Designing a minibinder for an aphid FLYWCH protein

The target is the FLYWCH-type domain-containing protein of Macrosiphum euphorbiae.

Target sequence: MEVIKSNKGGNKICWRGYTYIMKHQGRKRLTWRCTKERSLKCRGTMYTDLQIGHPQIGKVHSHIADKHEVNAIKCIYKLKEAAKQTKTNPAEIYAENVKTLDAQSQA

Starting minibinder: SSFLEEFLREMREVIRIIFRLGLYIYLSDEIEELLIEILTVFFRWRSGELSEREARRRFRRLLRRLRRALREAERQ

A model of the two together, with the target as the first chain:
Amino acid sequence: MEVIKSNKGGNKICWRGYTYIMKHQGRKRLTWRCTKERSLKCRGTMYTDLQIGHPQIGKVHSHIADKHEVNAIKCIYKLKEAAKQTKTNPAEIYAENVKTLDAQSQA
Amino acid sequence: SSFLEEFLREMREVIRIIFRLGLYIYLSDEIEELLIEILTVFFRWRSGELSEREARRRFRRLLRRLRRALREAERQ
């Protein structure tokens, strides 16, 4: 399970080939909904504790997992974060992304 | 081997354009989605789920759309 920041500053979870955004904060746990809820009418959910740990499967998804898309989303997030530092050379950002892509595709 | 070289060459140029134009701060939804789709094609090729021929075809189609979106963003 990995956590990245959305464009609005909230948390997005990448887990088991799906992505999730916050739906509800309960007393003891958080409920997260699939990011494809509107585009695919997906009702998939997951739960975490309040510290965003111990992930648990909720409702099933209406589409199959796509680890390649989730890895691509993570890579674009990393590119955007690296670019905010302003001192990073474009060729260096590109090289790091390629190394990450190769490592993920071989693992 | 030539698709890997093509991918690296073309993406290096695109990333330089995005960085020069400052678009990484305010990527449009269209540009971000195209980058995700392109990387997804690359990952599927590396995993063996796409042939090199099919990966090239999808990549080139997506890259043309991305370059068009970047040119349009530059005019604004």

All structures and binding outcomes here are computed, not measured, and may be mistaken.

Predicted engagement of the target intensifies with R16N/Y24L/L39A/S47A. In the binder's loop, Leu24 reaches target Leu79, Ala83 and Pro90, where tyrosine met only Ala83, suggesting a better fit to this nonpolar patch. On helix 2, the smaller Ala39 keeps target Ala72 but gives up Cys75 and Ile76, and Ala47 loses a hydrogen bond to target His68. Position 16 stays peripheral. No single swap can take the credit, and all four carry forward as the best design so far.

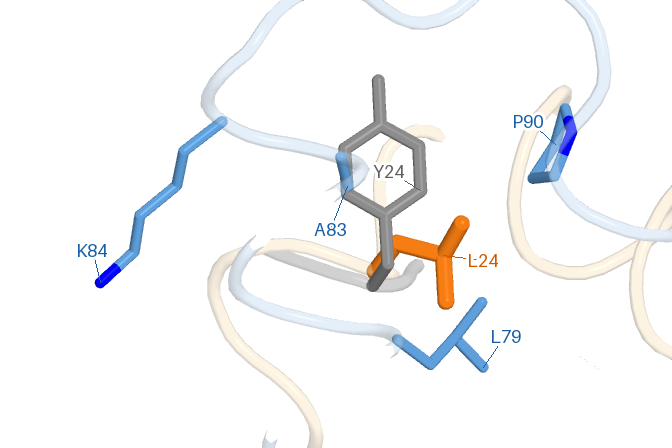
Y24L is shown with the old side chain in gray, the new one in orange, and target Leu79, Ala83, Lys84 and Pro90 in blue. Here and below, any dashes link polar atoms that lie close in one sampled model; the description keeps to bonds found in a majority of the models.

As far as predicted binding goes, L8N/F43M/R44H is detrimental. Phe43 on binder helix 2 spans two target helices, and methionine lets go of target Ala72, Leu101 and Asp102. His44 offers target Asp66 a hydrogen bond in place of a salt bridge, while Asn8 on helix 1 only grazes target Ala95. Reduced packing and charge pairing may both contribute, and the swaps are dropped.

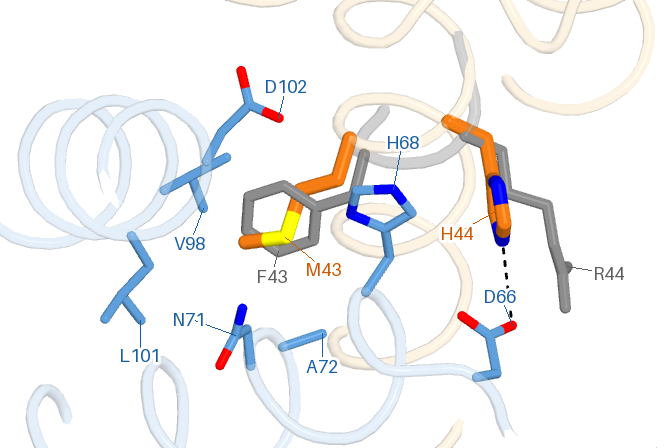
F43M/R44H is shown with target Asp66, His68, Asn71, Ala72 and Val98.

The computed binding call for I25P/L27I/A39L/F42Y is essentially no change. Pro25 and Ile27 in the binder's loop both lie against target Lys80. Leu39 regains target Ile76, but Tyr42 loses the contact phenylalanine made with target Val98. These changes may offset each other, and the best design so far stands.

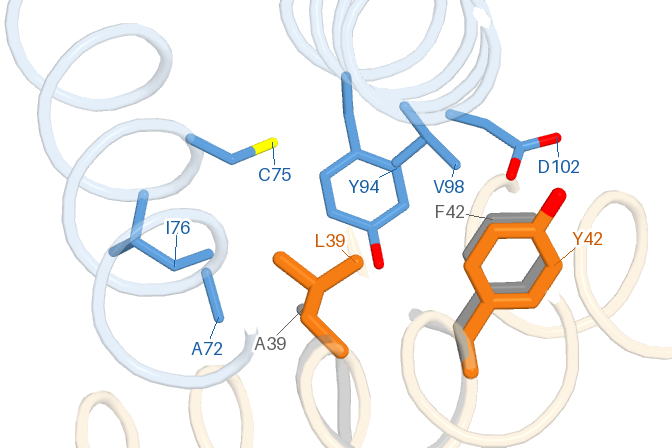
A39L/F42Y is shown with target Ala72, Ile76, Val98 and Asp102.

Modelled engagement wanes sharply with L8Y/D29L/I36Y. On binder helix 2, Tyr36 hydrogen-bonds to target Glu69 but leaves Ile76, and nearby binder Thr40 loses target His68 and Glu69. Tyr8 adds target Lys99, and Leu29 has no stable partner. The bulky ring at 36 may disturb the helix's fit, so new contacts need not mean a better design.

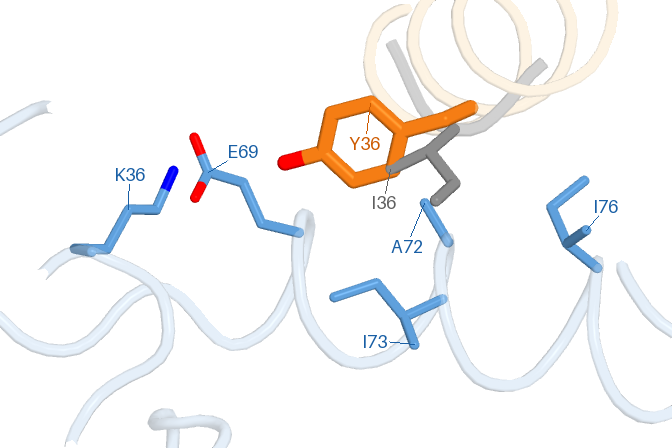
I36Y is shown with target Glu69, Ala72, Ile73 and Ile76.

For binding, I36R/F43L/R46V is predicted to be strongly detrimental. Arg36 keeps only target Ile73, and Leu43 falls short of target Val98 and Asp102. Val46 gives up arginine's salt bridge to target Asp102 and the backbone hydrogen bond with target Gln106. Binder helix 2 probably loosens at several points at once.

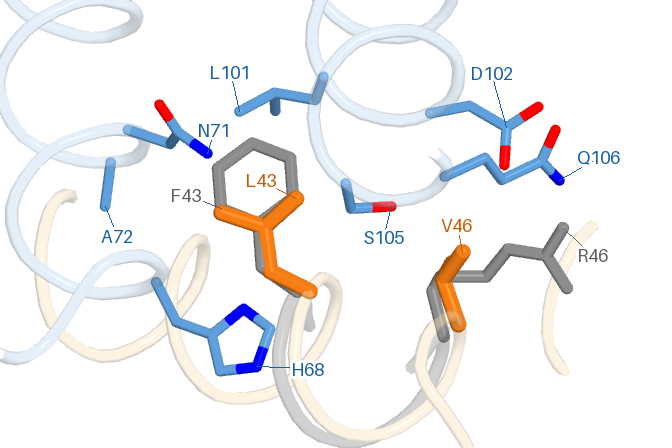
F43L/R46V is shown with target His68, Leu101, Asp102 and Gln106.

The predicted binding call for L24Y/L27D/F42M/R44P is a large loss. The binder shifts, and its Tyr24, Asp27 and Met42 find no lasting contact, leaving the target's Leu79 patch, Lys80 and Val98 respectively. Pro44 cannot form the salt bridge to target Asp66 and may also distort helix 2, since proline lacks a backbone amide hydrogen.

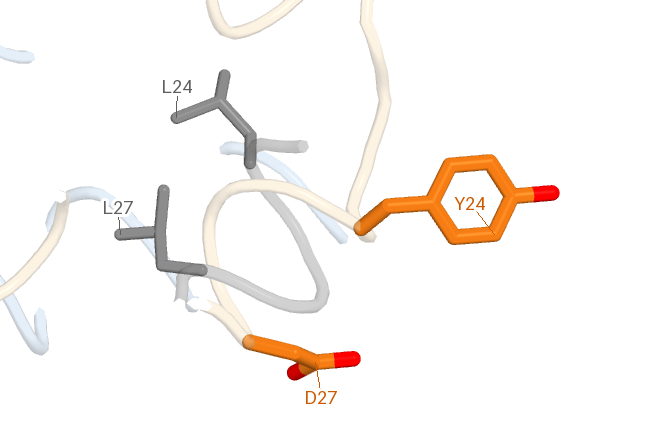
L24Y/L27D is shown with the old binder laid onto the new pose and no target residue near enough to draw.

Engagement is expected to fall steeply with L24F/I36A/F43H/R46Q. Binder Phe24 misses target Pro90, Ala36 hardly reaches target Ile76, and Gln46 loses the charge pair with target Asp102. His43 hydrogen-bonds to the target backbone at His68 and Val98 but loses Leu101. The new polar bonds apparently cannot make up for what is removed.

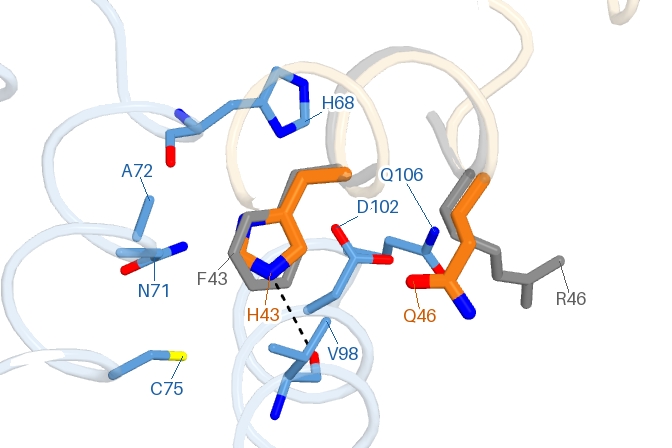
F43H/R46Q is shown with target His68, Val98, Asp102 and Gln106.

In terms of modelled binding, R12N/I36V/F43L/E49R is highly detrimental. Asn12 on binder helix 1 loses a salt bridge to target Glu92, and Arg49, just past helix 2, loses a hydrogen bond to target His68. Leu43 again covers less than phenylalanine, while Val36 retains both target isoleucines. The cost is plausibly shared between polar and nonpolar losses.

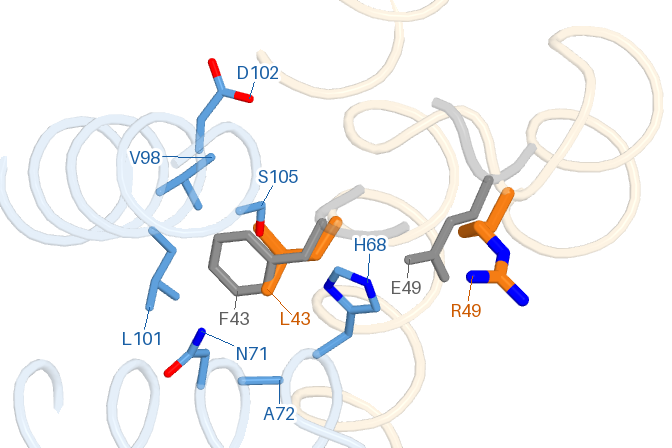
F43L/E49R is shown with target His68, Asn71, Val98 and Asp102.

The computed call for I15V/I18L/W45F is no appreciable change in binding. Val15 on binder helix 1 keeps all of isoleucine's target partners, Leu79, Pro90, Ala91 and Tyr94, so a slightly smaller branched side chain seems sufficient. Positions 18 and 45 sit outside the interface before and after. These swaps are not kept.

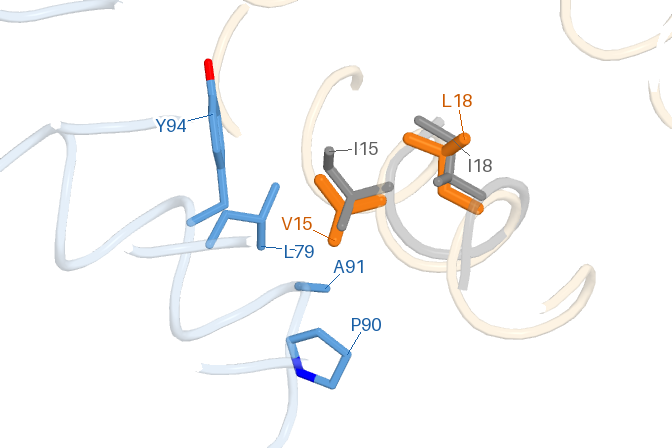
I15V/I18L is shown with target Leu79, Pro90, Ala91 and Tyr94.

Predicted engagement drops greatly with L27R/E32R/R44M/A47I. The variant cannot be placed reliably on the target, so its contacts are unknown. Previously, binder Leu27 and Glu32 both met target Lys80, and Arg44 paired with target Asp66. Two arginines near that lysine could be repelled, and methionine cannot form a salt bridge.

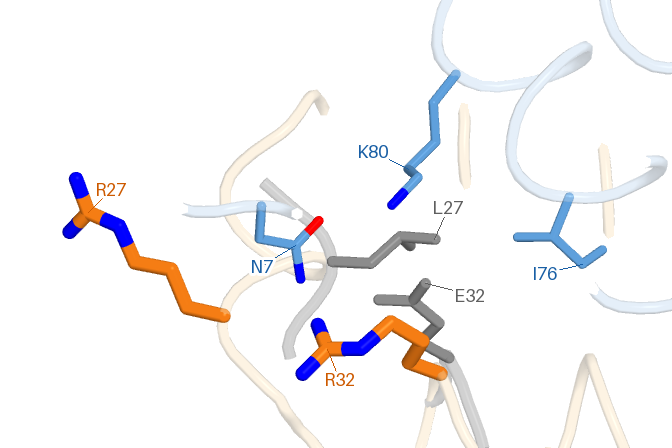
L27R/E32R is shown laid onto the earlier design's pose, with target Asn7, Ile76 and Lys80.

As far as binding goes, E32Q/F43Y/R46L/A47Y is expected to be detrimental. Binder Gln32 still hydrogen-bonds to target Lys80, and Leu46 rests against target Leu101 and Asp102, but both salt bridges are gone. Tyr43 loses target Val98 and Asp102. A new contact between Tyr47 and target His68 does not appear to compensate.

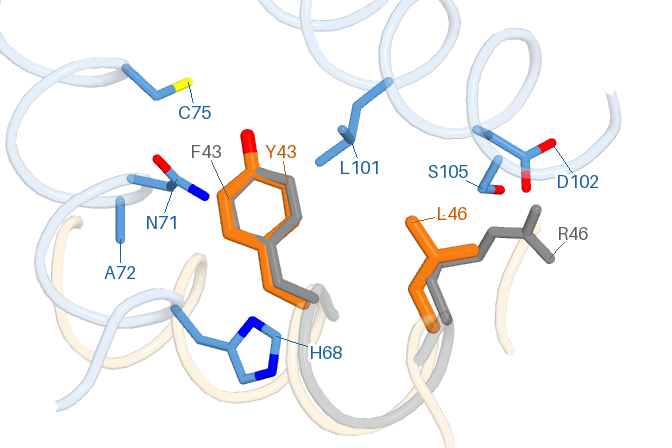
F43Y/R46L is shown with target His68, Ala72, Leu101 and Asp102.

The modelled binding call for F19L/L35I/I36V/R46A is a loss. Binder Leu19 keeps target Pro90, and Ile35 and Val36 stay on target Ile76, though binder Leu27 slips off target Lys80. Ala46 preserves the backbone hydrogen bond with target Gln106 but loses Asp102. That missing salt bridge is a likely contributor, although subtler packing changes could matter too.

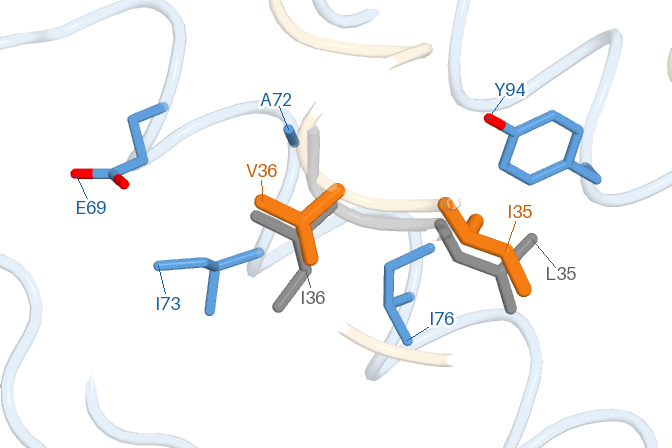
L35I/I36V is shown with target Ala72, Ile73, Ile76 and Tyr94.

Computed engagement intensifies with I17R/I25A/E37Q. In the binder's loop, Ala25 only brushes target Lys84, which isoleucine leaned against, and positions 17 and 37 make no stable target contact before or after. The contacts do not explain the gain. All three swaps join the best design so far.

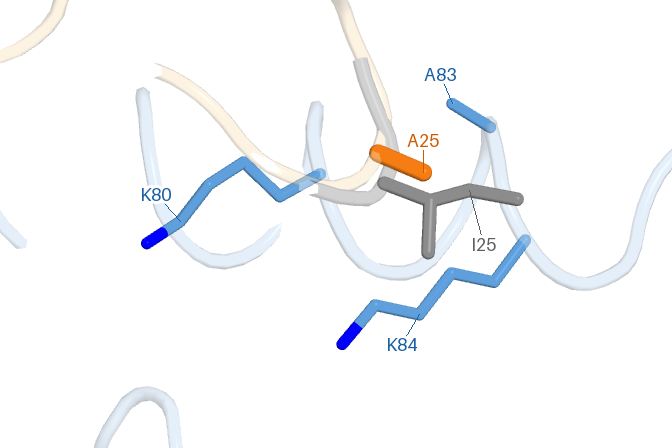
I25A is shown with target Lys80, Ala83 and Lys84.

For predicted binding, Y26A/I38M/F43Y/E49P is severely detrimental. Binder Tyr43 keeps every partner of phenylalanine, adding target Cys75 and a hydrogen bond to the target Val98 backbone. However, Ala26 leaves target Lys84, Pro49 leaves target His68, and Met38 makes no lasting contact. The loop losses may be responsible, or burying the tyrosine hydroxyl may cost more than it returns.

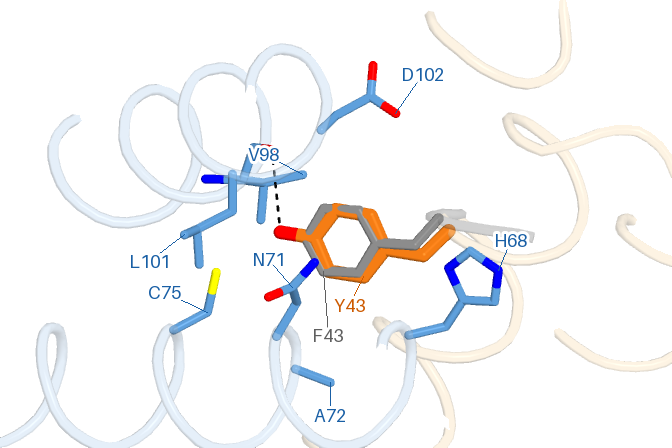
F43Y is shown with target His68, Cys75, Val98 and Leu101.

The expected binding call for F7N/E13A/V14A is a loss. On binder helix 1, Asn7 scarcely meets target Tyr94, where phenylalanine supplied an aromatic partner, and binder Arg46 loses its bond with target Gln106. The missing ring is a plausible cause, though the swaps at 13 and 14, outside the interface, could affect the binder's own fold.

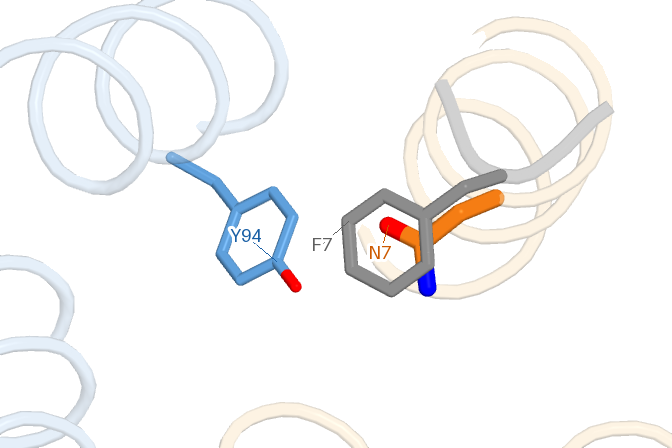
F7N is shown with target Tyr94.

Modelled engagement wanes steeply with Y26R/E32K/F43Y. Binder Lys32 loses the salt bridge to target Lys80 and sits near the like charge of target Lys12. Arg26 leaves target Lys84, while Tyr43 retains phenylalanine's partners. Charge reversal is a reasonable suspect, but the variant does not isolate it.

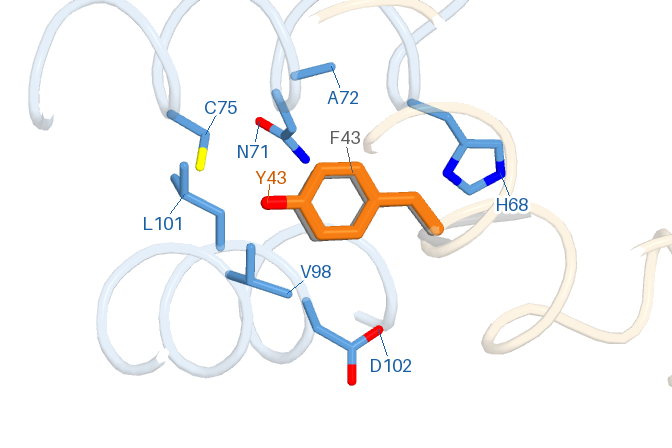
F43Y is shown with target Asn71, Ala72, Val98 and Asp102.

The best design overall carries R16N/I17R/Y24L/I25A/E37Q/L39A/S47A. It is predicted to bind better than the start, and its interface is modelled with confidence.

Final sequence: SSFLEEFLREMREVINRIFRLGLLAYLSDEIEELLIQIATVFFRWRAGELSEREARRRFRRLLRRLRRALREAERQ

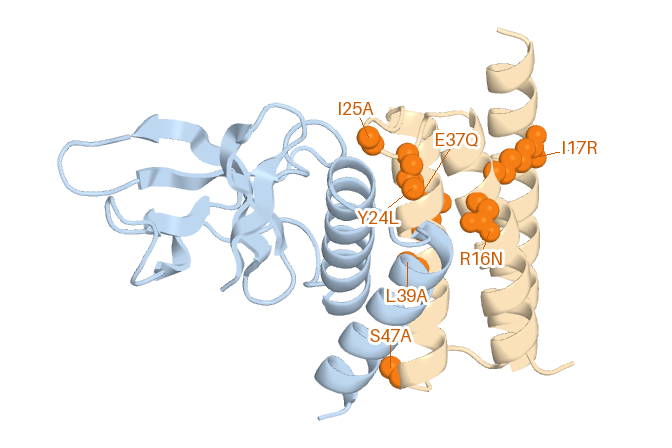
The final complex is shown with the target in pale blue, the binder in pale orange, and side chains that differ from the start as orange spheres.

The predictions favor a nonpolar binder face bordered by matched charges, although grouped swaps leave each position's share uncertain. On helix 2, they favor Phe43 spanning the target helices around Ala72 and Leu101, and Ile36 against target Ile73 and Ile76. Every variant altering either fares worse. Elsewhere, they favor aromatic Phe7 at target Tyr94, isoleucine or valine at 15, Leu24 on the target's Leu79 patch, Tyr26 at target Lys84, and leucine or isoleucine at 27.

Around that face, the favored pairs are binder Glu32 with target Lys80, binder Glu49 with target His68, and binder Arg12, Arg44 and Arg46 with target Glu92, Asp66 and Asp102 respectively. The predictions argue against neutralizing or reversing those charges, placing a charge at binder position 27 or proline at 44 or 49, and trading close nonpolar packing for an extra hydrogen bond.